The target is ubiquinol-cytochrome c reductase iron-sulfur subunit from Flavobacteriaceae, and the binder is a nanobody whose residues, like the target's, are numbered sequentially along the chain shown.

Target sequence: MLRVSKGEFQQVKGEKQIERDFVVIQSHSMRYPIGIFKTQNSDYLASLMQCTHRGCELNIGGGIFNCPCHGSEFDPSGRVLEGLAEENLKSFEITADNENIYVHVS

Starting binder sequence: QVQLVESGGGLVQVGGSLRLSCVVSGSVPYILYMGWYRQAPGKRREMVADILINGRTKYAGSVKGRFTISRDNAKKTSYLQMNNVKPEDTGVYYCRLTSSEEYWGQGTQVTVSS

In silico complex, binder last:
């Protein structure tokens, strides 16, 4: 179980603190990072950033997961949008308290 | 509950312009696609334009170059700018939102008169 501070969704831009809608977490025990989107209703969506086509590491840009190898795209929940991938990303359950979220990796 | 509220419809002369707006109220996990569909009398509802959360757009061939879709993610709003309208653009225009589920507005009438 990976612990992630809710503060990871905050950043300072100039004199203002703004909230970003995703974070990328790398655990020492995992080969791929985990992408976590914060939803508009204050839930969280965690997906393994391993492309289901051929295993390239994904990035997050434009509010979605992007595969640099063959152009596969996945929505914030890990569902396939476009490209050669045919299966959704591995997803993880999340629990939370007031300060942290917990990614249940197994 | 989620509601999509269209505005900006009405009567417009051939060659004129209209701007439709759609505001999302209520809570959805995320707004993936926002789009506009239309239905003319006696025809099936057809896609006019959509816009993905990253800004990528698609248009029906019949409106490409004349209509422009945009979105303001902070305001949960999409816009359809309709330029150089033609009689075949007449119909009820529906706002569509795709999230974990699909949502539709009630529709706004656009009537193009000569």
């Amino acid at each position: 179980m990976l612990r992630v501070s809710k503060g990871e969704f905050q950043q300072v831009k100039g004199e203002k603190q703004i909230e970003r809608d995703f974070v990328v977490i790398q655990s020492h025990s995992m080969r791929y990072p985990i992408g976590i989107f914060k939803t508009q209703n204050s839930d969280y969506l965690a997906s393994l950033m391993q492309c289901t086509h051929r295993g390239c590491e994904l990035n997050i840009g434009g509010g979605i997961f992007n595969c640099p190898c063959h152009g596969s795209e996945f929505d914030p929940s890990g569902r396939v949008l476009e490209g050669l991938a045919e299966e959704n990303l591995k997803s993880f359950e999340i629990t939370a308290d007031n300060e942290n979220i917990y990614v249940h990796v197994s | 509950q989620v509601q999509l509220v269209e505005s900006g419809g009405g009567l417009v002369q051939v060659g004129g312009s209209l701007r439709l707006s759609c505001v999302v109220s209520g809570s959805v996990p995320y707004i993936l696609y926002m789009g506009w569909y239309r239905q003319a009398p006696g025809k099936r509802r057809e896609m006019v334009a959509d816009i993905l959360i990253n800004g990528r757009t698609k248009y029906a061939g019949s409106v490409k170059g004349r209509f422009t879709i945009s979105r303001d993610n902070a305001k949960k709003t999409s816009y359809l700018q309709m330029n150089n309208v033609k009689p075949e653009d007449t119909g009820v225009y529906y706002c569509r939102l795709t999230s974990s589920e699909e949502y539709w507005g009630q529709g706004t009438q656009v009537t193009v008169s000569s």

All the complexes described here, and all the gains, losses and ties, are computed estimates rather than measurements.

How does V28Q + N54H alter the way the binder recognises the target? In the starting design, V28 in the first CDR loop only grazes the target's Q40 and N41, while N54 in the second CDR loop rests against the target's G62. Predicted recognition worsens, and by a large margin. The modelled complex no longer settles into one trustworthy arrangement, so there are no new contacts to read. Both substitutions change size and polarity, which may disturb a close fit, but this mutant cannot say which one does the damage. The starting design remains the running best.

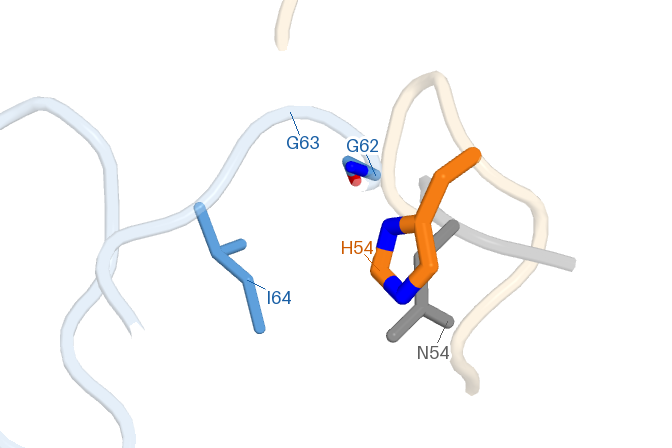
Close-up of N54H with the target's G62, G63 and I64; the old side chain is gray, the new one orange and the target's residues blue. Dashes in these pictures mark polar contacts in a single prediction; the discussion ignores those that don't recur across predictions.

Verdict on S27T? S27, also in the first CDR loop, makes only slight contact with the target's N41. Neutral, by prediction: the mutant comes out about level with the running best, which stays in place. T27 now sits more firmly against Q40 and N41, while the nearby Y30 loses its hydrogen bond to the target's S77. The extra methyl group plausibly accounts for the added contact, and the loss at Y30 may offset it.

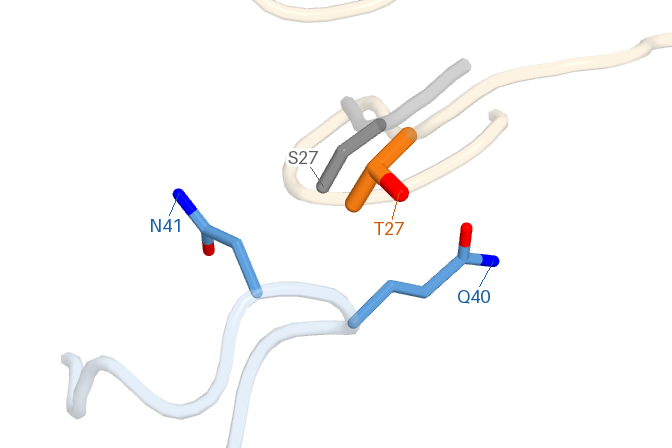
Close-up of S27T with the target's Q40 and N41.

Is it true, as my colleague thinks, that the P29T + I31Y variant of the binder is predicted to bind the target more poorly than the running best? I would value your opinion. Here P29 rests against the target's T39 and shares a backbone-to-backbone hydrogen bond with Q40, and I31 just reaches Q40. Yes, your colleague is right as far as the model goes: predicted binding is far worse. No dependable arrangement of the complex emerges. Threonine brings a polar group and tyrosine brings bulk to a stretch lying along the target, and either could upset it; the pair does not separate them. The running best is unchanged.

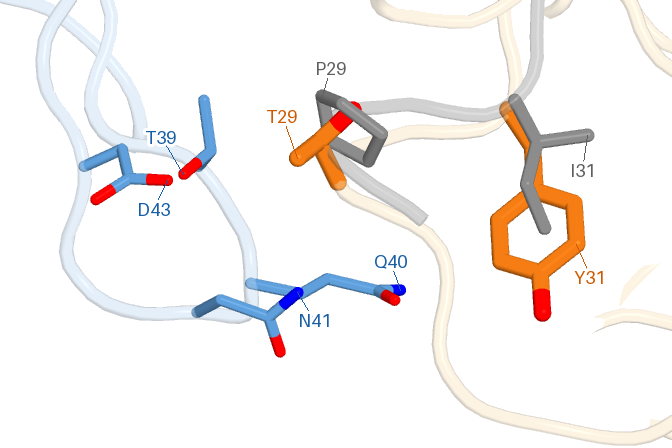
Close-up of P29T and I31Y with the target's T39, Q40, N41 and D43.

What does I53A do to the binder's predicted affinity for the target? I53, in the second CDR loop, has light contact with the target's G62, G63 and I64. The substitution lowers the predicted affinity, and heavily, so the mutant is set aside. The model loses its grip on how the two proteins meet. As this is a single substitution, the effect belongs to position 53: trimming isoleucine to alanine removes greasy bulk, which probably matters more than those light contacts suggest.

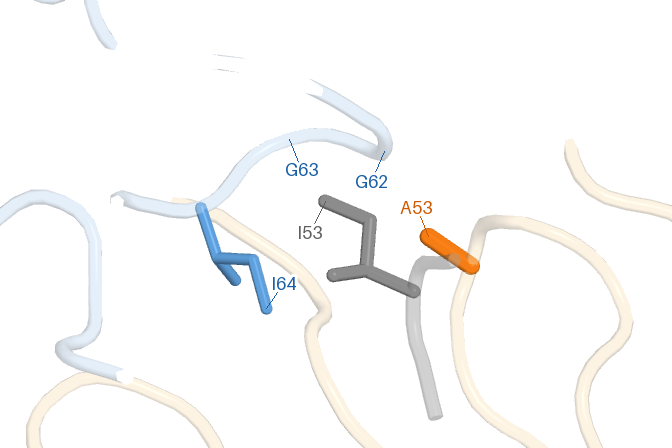
Close-up of I53A with the target's G62, G63 and I64.

real talk, is S100A bad news for predicted binding? S100 is in the third CDR loop, where it brushes the target's R79 and little else. No, it's neutral news: predicted binding is about the same, and the running best stays. A100 brushes R79 just as S100 did. The serine hydroxyl therefore seems to contribute little here, which fits its lack of any hydrogen bond to the target.

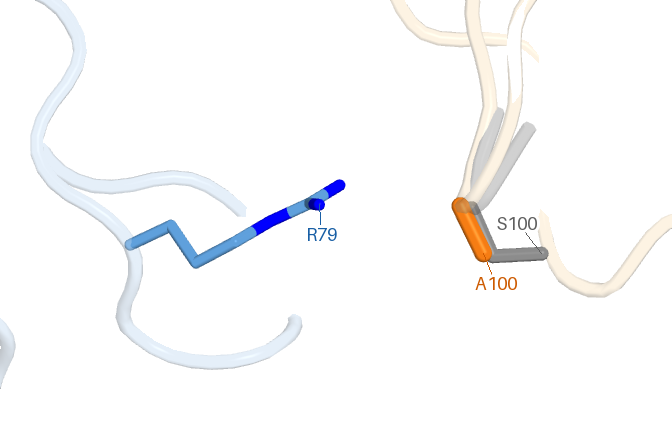
Close-up of S100A with the target's R79.

Is the P29F + S99E variant worth synthesizing if my goal is tighter predicted binding? P29 has its contact with T39 and its backbone hydrogen bond with Q40; S99, in the third CDR loop, makes a backbone hydrogen bond to the target's R79. No, it probably binds much worse, on the model's estimate, and it is not carried forward. The complex has no reliable predicted arrangement. A large aromatic ring at 29 and a negative charge at 99 are both sizeable changes, and this mutant alone cannot apportion the blame.

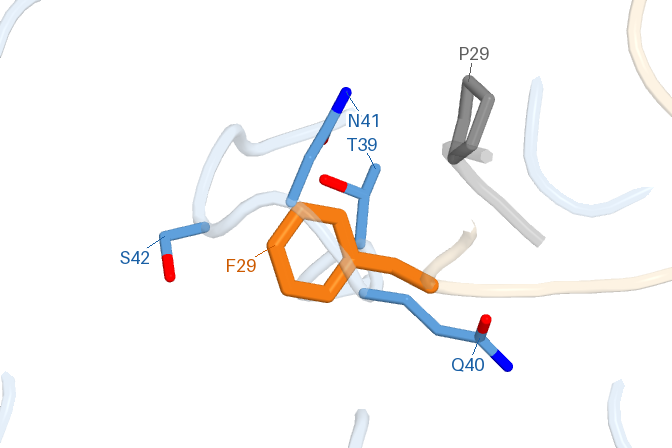
Close-up of P29F, laid onto the earlier design's pose, with the target's T39, Q40, N41 and S42.

How does V28T + I53G alter the way the binder recognises the target? V28 lies lightly by Q40 and N41, and I53 lightly by G62, G63 and I64. Predicted recognition is far worse, and the running best holds. Once more the model finds no arrangement it can stand behind. Glycine strips away the whole side chain at 53, and since I53A alone was already heavily damaging, that loss is a likely contributor; the share due to V28T stays unknown.

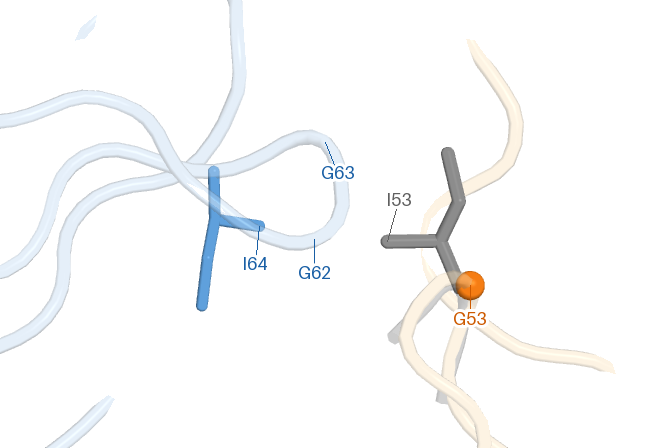
Close-up of I53G, laid onto the earlier design's pose, with the target's G62, G63 and I64.

Verdict on P29A + S100M? P29 touches T39 and is hydrogen-bonded through its backbone to Q40, while S100 merely brushes R79. Beneficial, by prediction, and strongly so: this mutant becomes the running best. A29 keeps both of the contacts P29 had, and M100 gains a backbone hydrogen bond to R79. Alanine is small enough to take proline's place without crowding, and methionine offers more nonpolar surface than serine, but the two arrive together and the gain cannot be divided between them.

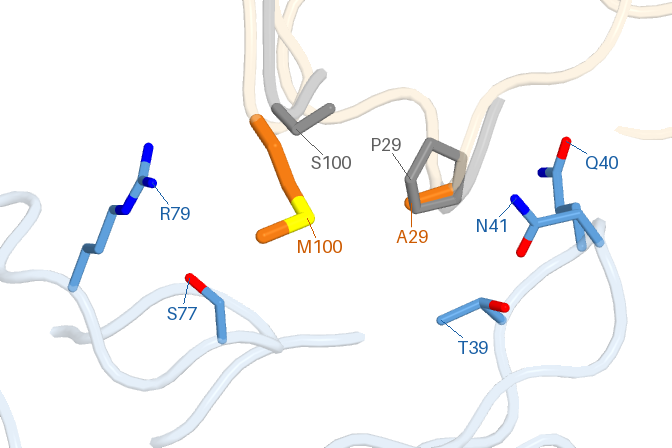
Close-up of P29A and S100M with the target's T39, Q40, N41, S77 and R79.

Is it true, as my colleague thinks, that the Y30F variant of the binder is predicted to bind the target more poorly than the running best? I would value your opinion. In the new running best, Y30 in the first CDR loop lies against the target's L45 and P76 and hydrogen-bonds to S77. No, it is predicted to bind more strongly, and it becomes the running best. F30 gives up the hydrogen bond but rests against L45, D75, P76 and S77, and M100 now leans on S77 as well. Burying a hydroxyl carries a cost, so a purely nonpolar ring may simply suit this spot better.

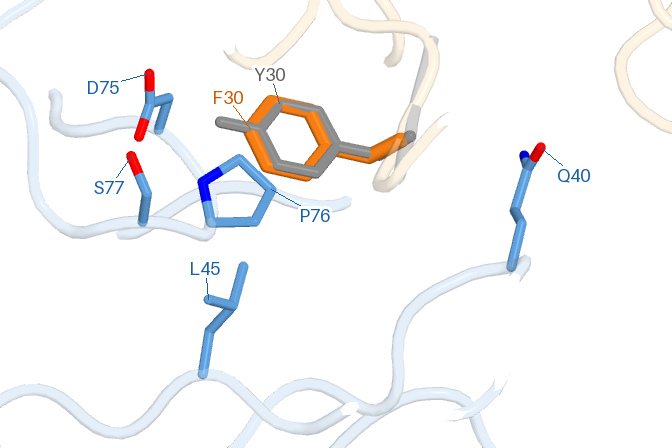
Close-up of Y30F with the target's Q40, L45, D75, P76 and S77.

What does Y33H + S99L do to the binder's predicted affinity for the target? Y33, at the end of the first CDR loop, skims the target's L81 and E82, and in this running best S99 makes only faint contact with R79. The pair lowers the predicted affinity by a wide margin, so it is dropped. No trustworthy arrangement remains to show new contacts. Leucine is bulkier and greasier than serine and histidine is smaller than tyrosine; either change might be at fault.

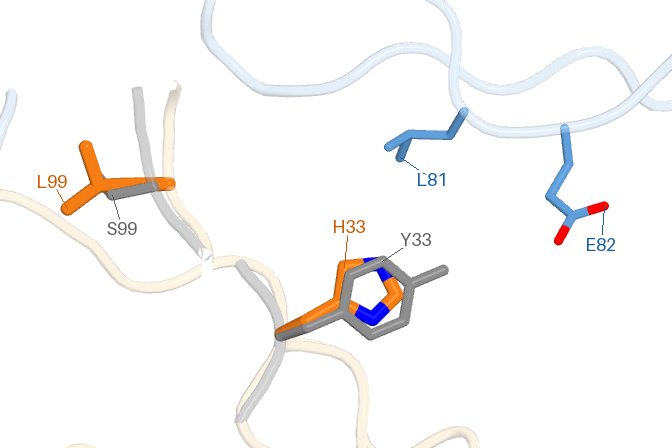
Close-up of Y33H and S99L, laid onto the earlier design's pose, with the target's L81 and E82.

real talk, is Y33R + K58R bad news for predicted binding? Y33 skims L81 and E82, and K58, in the second CDR loop, has no steady contact with the target. No, good news: predicted binding rises, and this mutant is the new running best. The new contacts hardly explain it. R33 touches only L81, and lightly, R58 still reaches nothing steadily, and F30 loses its contact with D75. An added positive charge near the target's acidic D75 and E82 may help at longer range, but that is a guess, and the two substitutions are not separated.

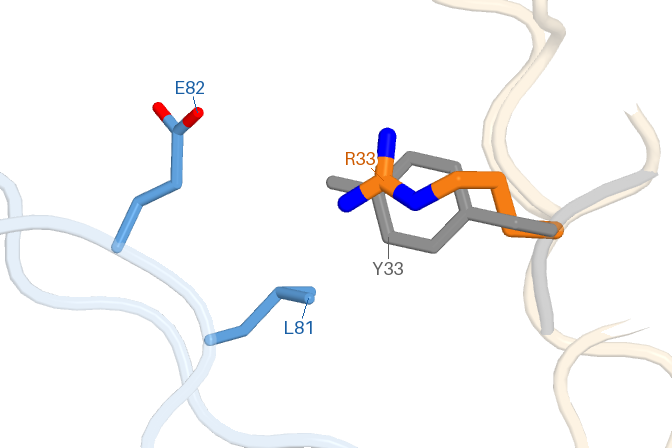
Close-up of Y33R with the target's L81 and E82.

Is the S99E variant worth synthesizing if my goal is tighter predicted binding? In the running best, S99 makes a backbone hydrogen bond to R79. No, it probably binds far worse, according to the model, and the running best stands. E99 loses that hydrogen bond and is left with only a glancing contact with R79, although F30 regains its contact with D75. One might expect glutamate to pair with an arginine, but no such pairing appears; the larger, charged side chain probably disturbs the backbone contact.

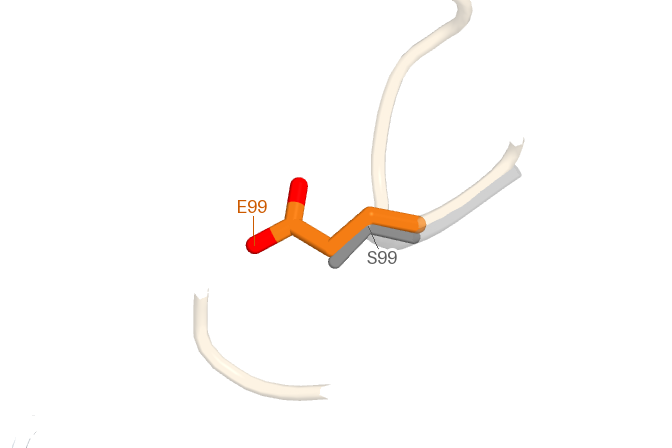
Close-up of S99E, with no target residue close enough to be drawn.

How does A29P + M100S alter the way the binder recognises the target? A29 lies against T39 and hydrogen-bonds through its backbone to Q40; M100 leans on S77 and makes a backbone hydrogen bond to R79. Predicted recognition worsens, plainly though not drastically, and the running best is kept. P29 retains both of A29's contacts, and S100 retains the hydrogen bond to R79 but loses S77. The shorter, more polar serine offers less to lean on S77, a likely part of the loss, though the proline could share in it.

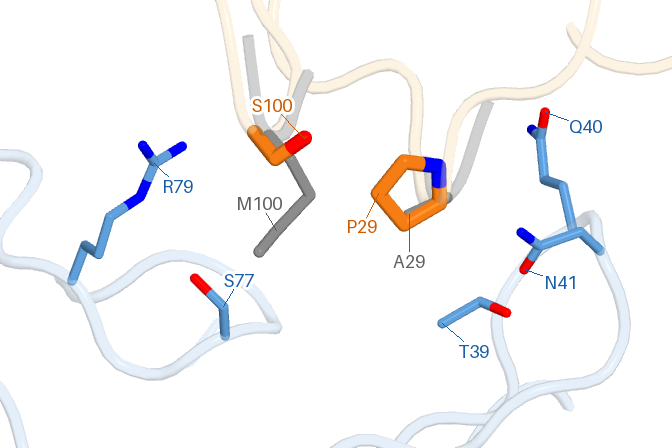
Close-up of A29P and M100S with the target's T39, Q40, N41, S77 and R79.

Verdict on F30D + R58Y? F30 rests against L45, P76 and S77, and R58 has no steady contact with the target. Detrimental, by prediction, and severely; the running best does not change. The model cannot place the mutant with confidence. Aspartate puts a charge where a nonpolar ring had been lying against leucine and proline, a probable cause, although R58Y could also contribute.

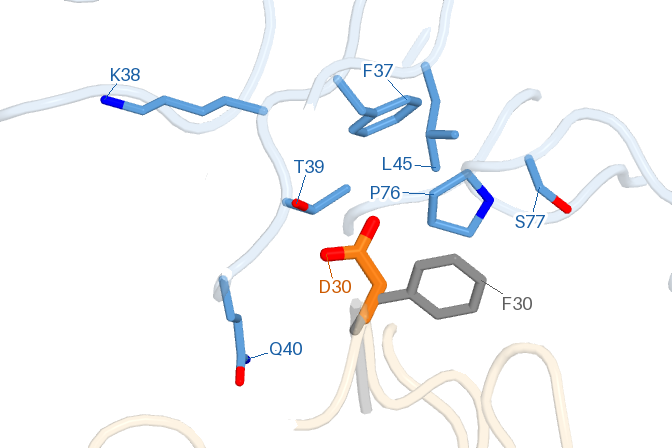
Close-up of F30D, laid onto the earlier design's pose, with the target's F37, K38, T39, Q40, L45, P76 and S77.

Is it true, as my colleague thinks, that the L32W variant of the binder is predicted to bind the target more poorly than the running best? I would value your opinion. L32, in the first CDR loop, sits against the target's D75 and L81. Yes, your colleague is right, at least by prediction: binding is far worse, and the mutant is discarded. The arrangement of the complex becomes uncertain. Tryptophan is nonpolar too, so size is the likelier problem: the space that takes leucine may not take a much larger ring system.

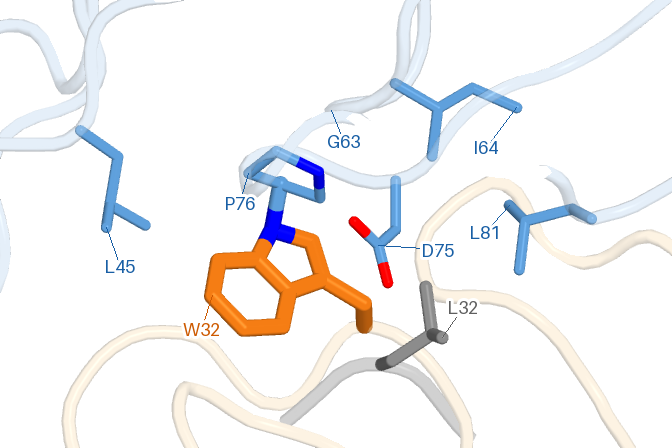
Close-up of L32W with the target's L45, G63, I64, D75, P76 and L81.

What does F30N do to the binder's predicted affinity for the target? F30 again has L45, P76 and S77 as its neighbours. The substitution lowers the predicted affinity greatly, leaving the running best as it was. No confident arrangement survives. Asparagine is uncharged, so a charge is not needed to do harm here; losing the nonpolar aromatic ring appears to be enough.

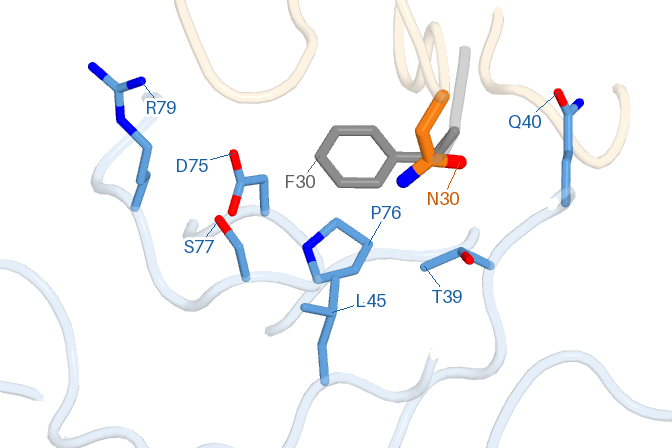
Close-up of F30N with the target's T39, Q40, L45, D75, P76, S77 and R79.

real talk, is L52I + N54D bad news for predicted binding? Both residues are in the second CDR loop: L52 has no steady contact with the target, and N54 rests against G62. Yes, predicted binding suffers badly, and the running best is retained. The contacts do not explain why: I52 still touches nothing steadily, D54 still rests against G62, and F30 even regains D75. The new negative charge near the target's acidic E73 might be unwelcome, but L52I cannot be ruled out.

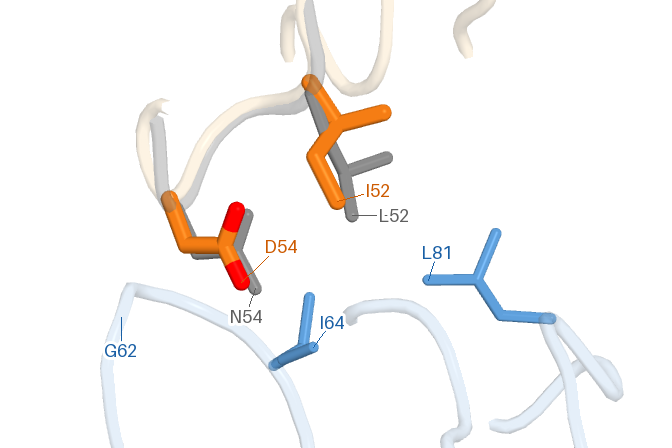
Close-up of L52I and N54D with the target's G62, I64 and L81.

The overall best is therefore the mutant that carries P29A, Y30F, Y33R, K58R and S100M, predicted to bind far better than the starting design.

Final binder sequence: QVQLVESGGGLVQVGGSLRLSCVVSGSVAFILRMGWYRQAPGKRREMVADILINGRTRYAGSVKGRFTISRDNAKKTSYLQMNNVKPEDTGVYYCRLTSMEEYWGQGTQVTVSS

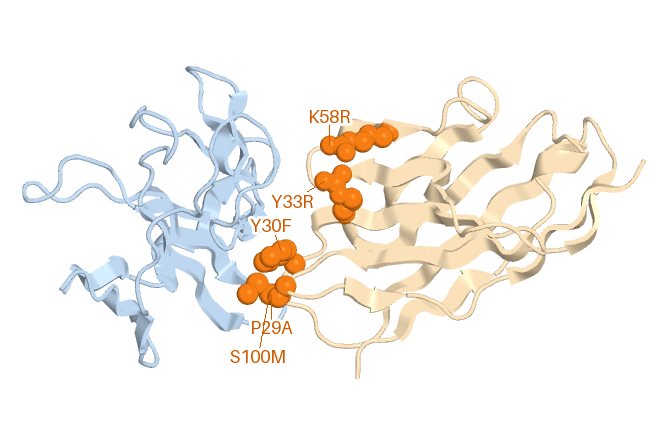
The whole final complex, target pale blue and binder pale orange, with the side chains that differ from the start as orange spheres.

What does this target want from a binder? The predictions favor a first CDR loop that is nonpolar where it meets the target most closely. Position 30 wants an aromatic ring against L45, P76 and S77: phenylalanine does better than tyrosine, and asparagine alone is ruinous. Position 32 wants leucine against D75 and L81, not tryptophan. Position 29 accepts alanine or proline beside T39 and Q40; threonine and phenylalanine appear only in failed pairs, so the case for a small residue is suggestive.

In the second loop, isoleucine at 53 should keep its bulk, since alanine alone is heavily damaging. Asparagine at 54 is best left alone, with the caution that its replacements were only tried alongside others. R56 was never varied, but its salt bridges with E73 and E82 in the final model are a reason to keep it.

In the third loop, serine at 99 should stay, because glutamate alone costs its backbone hydrogen bond to R79. Methionine at 100 looks favorable against S77, though it was only ever swapped in or out together with a change at position 29; alanine there, tried alone, made no real difference from serine. Arginines at 33 and 58 help as a pair, for reasons the contacts leave open. Above all, the predictions advise against polar or charged groups at position 30, oversized ones at 32 and a negative charge at 99.